# Nanobody design against a Floccifex DUF1292 protein

The target is the DUF1292 domain-containing protein from Floccifex.

Target sequence: MSSVQIDTYTIIDGTGKPIEVALMDVFEKDGIQYASVSEIIEDEIQDDLYIYRCQNEGMDMTFEEIKSDEEFNEVVKYYMSFYGFD

Starting nanobody, numbered sequentially along the chain: QVQLQESGGGLVQAGGSLRLSCTASGRTISSFTMGWFRQAPGKDREFVAAIGGRGGRTDNAGSVKGRFTISRDNAKNTVYLQMNSLKPEDTAVYYCAATVVRVPSSEDAYPYWGQGTQVTVSS

In silico complex, binder last:
Amino acid sequence: MSSVQIDTYTIIDGTGKPIEVALMDVFEKDGIQYASVSEIIEDEIQDDLYIYRCQNEGMDMTFEEIKSDEEFNEVVKYYMSFYGFD
Amino acid sequence: QVQLQESGGGLVQAGGSLRLSCTASGRTISSFTMGWFRQAPGKDREFVAAIGGRGGRTDNAGSVKGRFTISRDNAKNTVYLQMNSLKPEDTAVYYCAATVVRVPSSEDAYPYWGQGTQVTVSS
């Protein structure tokens, strides 16, 4: 693997627990910006993804949980299309 | 195009065993979360089991714990559901599904689905 610069953040998961994540991707669907992130445990980036809405706030980024099951399904489906699921 | 195809369903007597397979074509699925769901006649589709990517994390519905085991063989691009101690209540169409998110039990988190395979458990 080539050297890749990866931004990291601390976010609050769905159970209220703070977790450290690596920003894996940022994408847009229907005018809304989203991010895929992977948890970092003991300095290792995990395989599993979380997907959030995101917004740039100055030089930083904030993340918001996708509350709608319908929005979540469509966003995950859209993102998976980049992996050849169509 | 990725396609998911279930197989291994059939008719079995109560107390018996079946092994379902879900094979993906078109793309390697080793990093995806794969799940099994089932739908009995007249009922909503319900979660059965899921297995995460290379980490191998699994989750099982309470109704099948101890009886069903999910596993994967990434070299064959295949996920399995071993069903033991089958009951008539396990009769359903079993569906394989895929997502990229962490081992969820909600069908809304799985945008891609196979066609289903019928399992019928006679009393």
């Amino acid at each position: 693997m080539s050297s890749v610069q990866i931004d990291t953040y601390t976010i609050i998961d769905g159970t209220g627990k703070p977790i450290e994540v690596a920003l894996m991707d940022v994408f847009e669907k229907d005018g809304i910006q989203y991010a895929s992130v992977s948890e970092i445990i003991e300095d290792e980036i995990q395989d599993d993804l979380y997907i959030y809405r995101c917004q740039n706030e100055g030089m930083d980024m904030t993340f918001e949980e996708i509350k709608s099951d319908e929005e979540f399904n469509e966003v995950v489906k859209y993102y998976m299309s980049f992996y050849g699921f169509d | 195009q990725v396609q998911l195809q279930e197989s291994g369903g059939g008719l079995v007597q109560a107390g018996g065993s079946l092994r379902l397979s879900c094979t993906a074509s078109g793309r390697t699925i080793s990093s995806f979360t794969m799940g099994w769901f089932r739908q009995a006649p007249g009922k909503d589709r319900e979660f059965v089991a899921a297995i995460g990517g290379r980490g191998g994390r699994t989750d099982n519905a309470g109704s099948v714990k101890g009886r069903f085991t999910i596993s994967r063989d990434n070299a064959k691009n295949t996920v399995y559901l071993q069903m033991n101690s089958l009951k008539p209540e396990d009769t359903a169409v079993y569906y394989c599904a895929a997502t990229v998110v962490r081992v969820p039990s909600s069908e809304d988190a799985y945008p891609y689905w196979g066609q289903g395979t019928q399992v019928t458990v006679s009393s």

Every structure and binding outcome here is computed rather than measured.

## Design 1

Q: What happens to predicted binding in the R27Y variant?

A: It likely goes down. In CDR1, Arg27 lies against target Tyr83 and hydrogen-bonds to its backbone. Tyrosine yields no reliable pose, so the cause is unclear. The starting nanobody remains the running best.

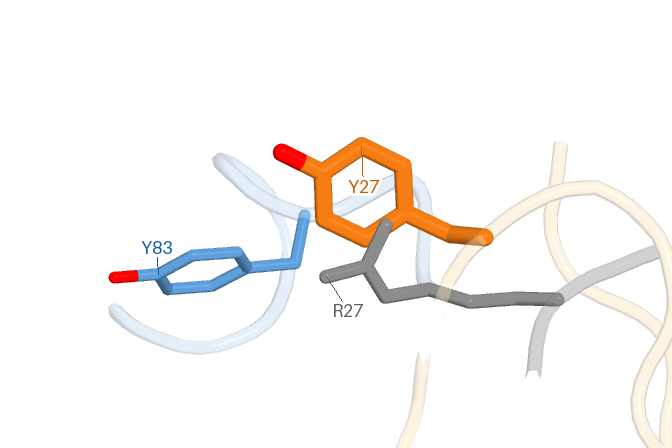
R27Y near target Tyr83, with the old side chain gray, the new one orange and target residues blue. Only one of the repeated predictions is pictured each time, with dashes for its possible hydrogen bonds; the description keeps to bonds found in a majority of the models.

## Design 2

Q: With R54S/V100P, would you expect a stronger or weaker binder?

A: Weaker, by prediction. Arg54 in CDR2 touches target Asp47, while Val100 in CDR3 rests on target Leu49 and Met80. The variant cannot be placed confidently. Serine removes a favorable charge and proline constrains the loop, and either could matter.

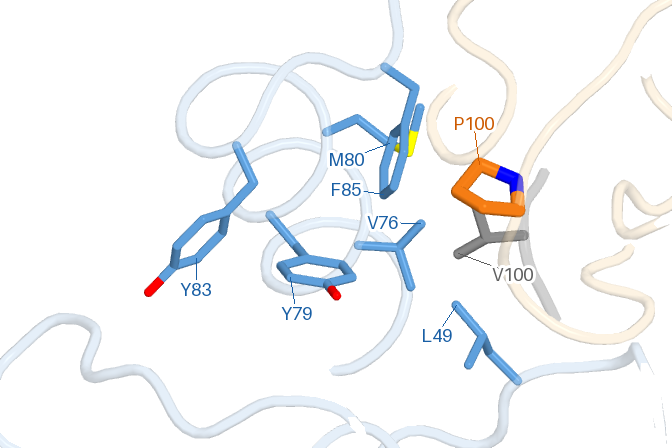
V100P with target Leu49, Tyr79, Met80 and Tyr83.

## Design 3

Q: Predicted gain, loss or no change from D108H?

A: A large predicted gain. Asp108 in CDR3 presses against target Asp69, pairing two negative charges. Histidine keeps that contact and the backbone hydrogen bond to target Asn73, probably while relieving the repulsion. Binder Tyr110 also gains a backbone bond to Asn73, though the nanobody's first two residues lose interactions with the target's tail. This becomes the running best.

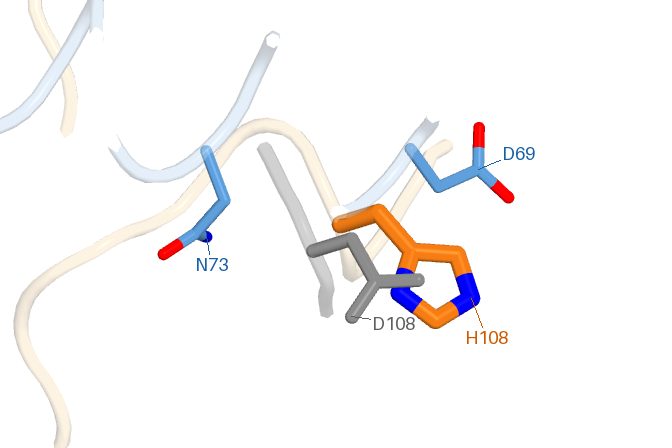
D108H beside target Asp69 and Asn73.

## Design 4

Q: What's F32R/R102V/P111R/Y112H likely to do to binding?

A: Likely diminish it greatly. In the running best, Phe32, Pro111 and Tyr112 all cover target Met80, and Arg102 forms a salt bridge with target Asp48. No dependable pose emerges. Polar replacements may suit the methionine poorly, but no single change can be blamed.

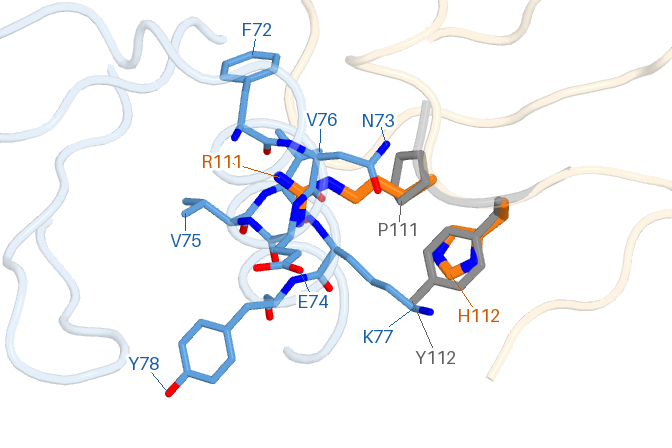
P111R/Y112H laid onto the earlier pose, near target Val76 and Lys77.

## Design 5

Q: Would R54G/R102L be a predicted step backward?

A: Yes, modelled binding worsens sharply. The arginines form salt bridges with target Asp86 and Asp48, respectively. Gly54 makes no lasting contact, and Leu102 touches Asp48 but loses target Tyr50 and the backbone pairing with target Leu49. These losses seem to outweigh new packing on target Phe85.

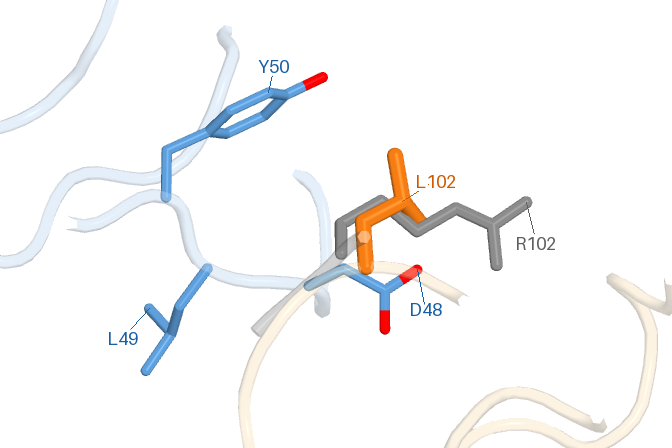
R102L with target Asp48, Leu49 and Tyr50.

## Design 6

Q: What happens to predicted binding with V100A/R102N/E107D/A109T?

A: It likely falls. Ala100 still reaches target Tyr79 and Met80, Thr109 still meets target Phe72, and position 107 has no steady contact either way. Asn102 trades the salt bridge to target Asp48 for a hydrogen bond and loses the backbone pairing with target Leu49, a plausible cost.

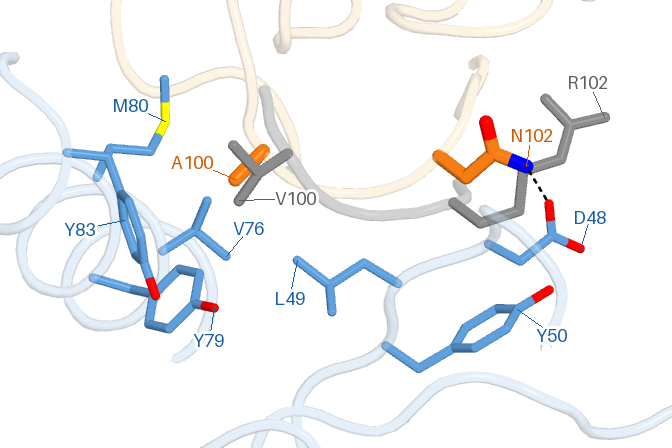
V100A/R102N with target Asp48, Leu49, Tyr79 and Met80.

## Design 7

Q: Would you expect R54F/V100T to bind more strongly or more weakly?

A: Much more weakly, by prediction. Phenylalanine cannot keep Arg54's salt bridge to target Asp86, and threonine adds a hydroxyl where Val100 meets target Tyr79 and Met80. Burying that polar group may be costly, but the pose is too uncertain to tell.

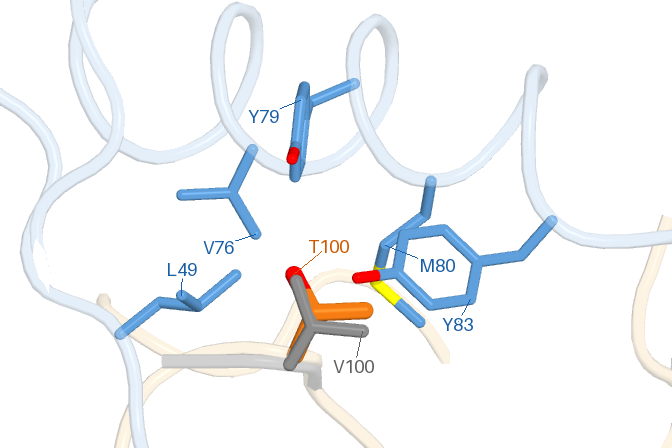
V100T laid onto the earlier pose, near target Leu49, Tyr79 and Met80.

## Design 8

Q: Gain, loss or no change expected from T28K/S31D/R57E/V101I?

A: A large predicted loss. Ile101 keeps valine's contacts with target Leu49, Ile51, Phe72 and Val76, and the other three new residues make no steady contact. The pose shifts, and binder Arg27 loses a hydrogen bond to target Met80's backbone. The contacts explain little, though added negative charge may disfavor this acidic target.

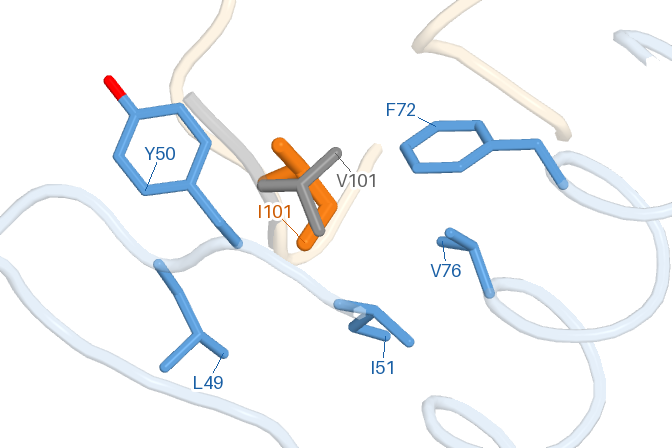
V101I among target Leu49, Ile51, Phe72 and Val76.

## Design 9

Q: What's V101W/H108R/A109V/P111S likely to do to binding?

A: Likely reduce it severely. These CDR3 positions line the target helix, from Asp69 through Phe72 and Val76 to Met80, and the variant finds no convincing pose. Tryptophan may overfill Val101's hydrophobic pocket, although the other changes could contribute.

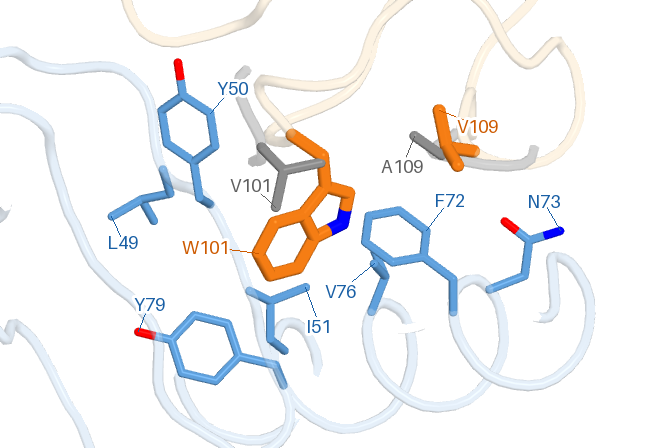
V101W/A109V with target Leu49, Ile51, Phe72 and Val76.

## Design 10

Q: Would T28N/Y110K set predicted binding back?

A: Yes, the modelled setback is large. Thr28 only grazes target Asp86, and Tyr110 bonds to target Asn73 through its backbone. These contacts do not explain why the variant lacks a reliable pose. Perhaps the tyrosine ring supports CDR3's shape.

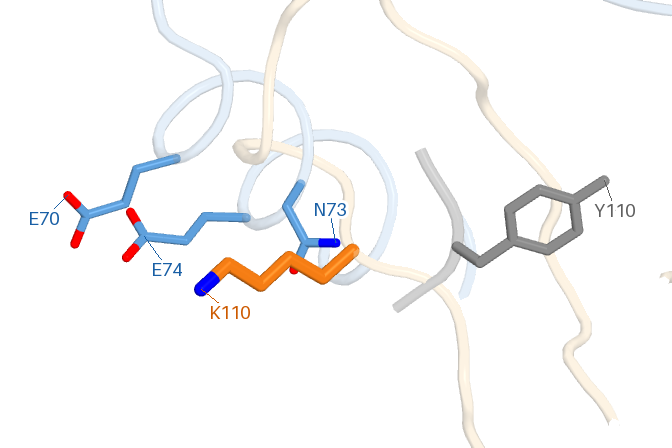
Y110K laid onto the earlier pose, near target Glu70, Asn73 and Glu74.

## Design 11

Q: What happens to predicted binding in the T99F/V101W variant?

A: It likely drops steeply. Thr99 only brushes target Val76 and Met80, while Val101 nestles among target Leu49, Ile51, Phe72 and Val76. Two large rings may crowd this region, though no trustworthy pose confirms it.

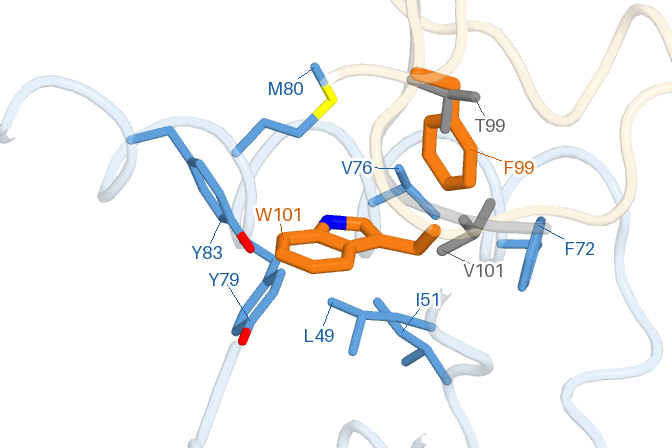
T99F/V101W laid onto the earlier pose, near target Phe72, Val76 and Met80.

## Design 12

Q: With R54F/V100I/R102Y/Y112F, would you expect a stronger or weaker binder?

A: Stronger, by prediction. Ile100 adds target Leu49 and Tyr83 to its contacts with Tyr79 and Met80. Phe112 extends beyond target Lys77 and Met80 to Phe85 and Asp86. Both arginine salt bridges go, but Phe54 rests on target Asp47 and Tyr102 preserves the backbone pairing with target Leu49.

Broader hydrophobic packing plausibly compensates, though no change is isolated. Phe54 also appears in design 7, so it does not decide the outcome alone. All four changes enter the running best.

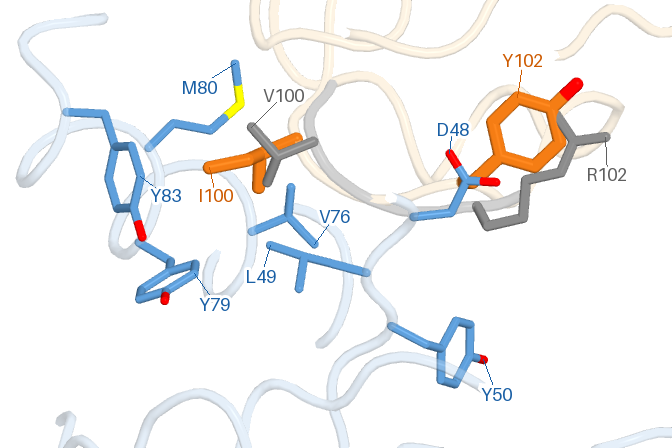
V100I/R102Y with target Asp48, Leu49, Tyr79, Met80 and Tyr83.

## Design 13

Q: Predicted gain, loss or no change from R27Y/R57G/V101S/H108Q?

A: A heavy predicted loss. Ser101 keeps only target Phe72, giving up Leu49, Tyr50, Ile51 and Val76, which probably leaves the pocket underfilled. Gly57 forfeits a salt bridge that Arg57 now makes with target Asp48, and Gln108 lacks histidine's hydrogen bond to target Asp69. Tyr27 bonds to target Gly84's backbone but loses Phe85.

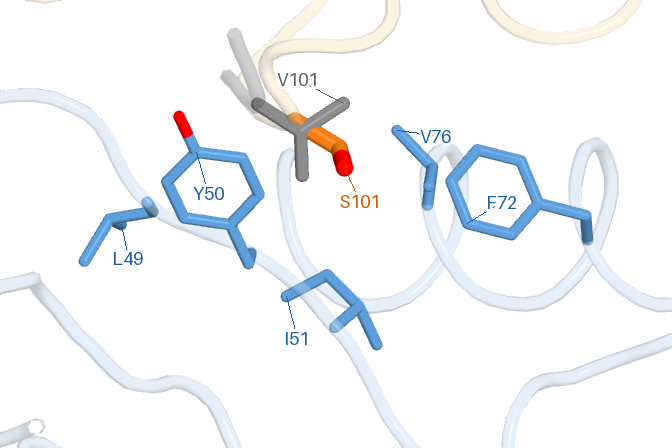
V101S with target Leu49, Tyr50, Ile51, Phe72 and Val76.

## Design 14

Q: What's F54N/Y102N/Y110S/F112L likely to do to binding?

A: Likely weaken it greatly. Four aromatic residues go at once: Phe54 and Tyr102 beside target Asp47 and Asp48, Tyr110 by target Asn73, and Phe112 on target Met80 and Phe85. Smaller side chains may pack less well, but the model settles on no clear pose.

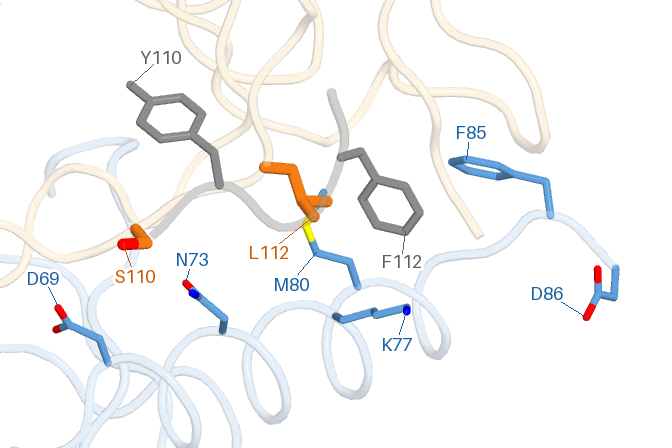
Y110S/F112L with target Asn73, Lys77, Met80 and Phe85.

## Design 15

Q: Would G52Y/A98E be a predicted step backward?

A: Yes, modelled binding worsens greatly. Gly52 skims target Asp48, and Tyr52 finds no steady partner. Ala98 touches target Phe85, whereas Glu98 meets target Met80, and binder Val2 and Phe112 also lose Phe85. A carboxylate probably disrupts this nonpolar cluster.

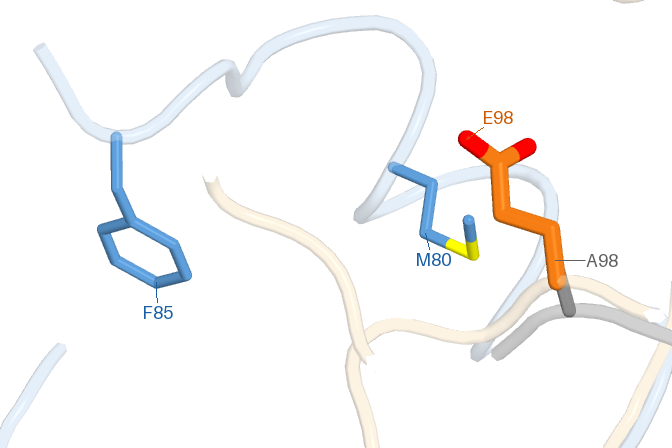
A98E near target Met80 and Phe85.

## Design 16

Q: What happens to predicted binding in the R27H/G53D variant?

A: It likely goes up. His27 keeps arginine's packing on target Gly84 and Phe85 and adds a hydrogen bond to target Tyr83's backbone. Asp53, like glycine, hardly reaches target Asp47. The new bond may help, but the changes are not tested separately, and binder Phe32 and His108 lose some contacts. Both changes are kept.

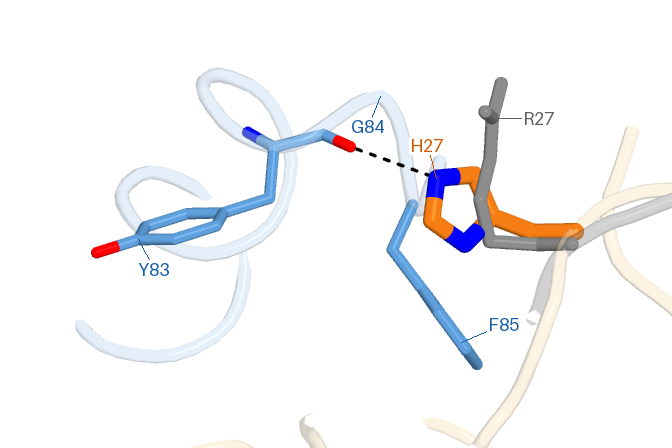
R27H with target Tyr83, Gly84 and Phe85.

## What this target wants

Design 16 is the best overall, carrying R27H/G53D/R54F/V100I/R102Y/D108H/Y112F. Its modelled interface is confident, and it is predicted to bind far better than the starting nanobody.

Final sequence: QVQLQESGGGLVQAGGSLRLSCTASGHTISSFTMGWFRQAPGKDREFVAAIGDFGGRTDNAGSVKGRFTISRDNAKNTVYLQMNSLKPEDTAVYYCAATIVYVPSSEHAYPFWGQGTQVTVSS

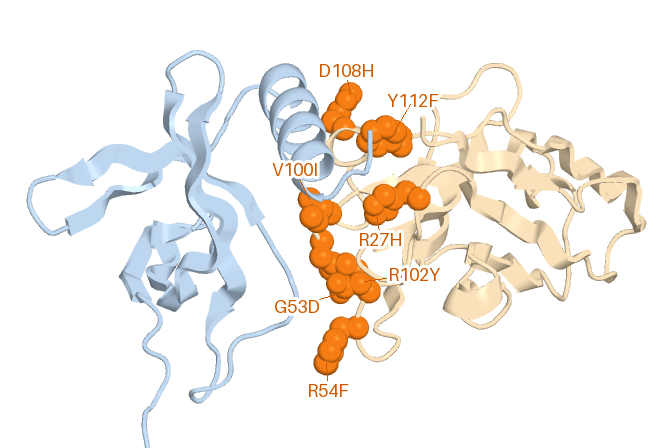
The final complex, with the target pale blue, the binder pale orange and side chains that differ from the start as orange spheres.

The predictions favor an interface carried by CDR3, with a medium-sized hydrophobic core: Ile100 against target Leu49, Tyr79, Met80 and Tyr83, and Val101 in the pocket by target Ile51, Phe72 and Val76. Ala109, Pro111 and Phe112 continue along the target helix, while Val2, His27, Phe32, Ala98 and Phe112 surround target Phe85.

At the polar edges, they favor histidine over aspartate at 108 facing target Asp69, the only gain traced to a single change. The preferred designs also keep position 102's backbone paired with target Leu49, through arginine or tyrosine, and retain Tyr110 and Arg57.

The predictions disfavor tyrosine at 27. Less certainly, since these changes come in groups, they argue against polar residues at 100 or 101, tryptophan at 101, and charged residues at 32, 98 or 111.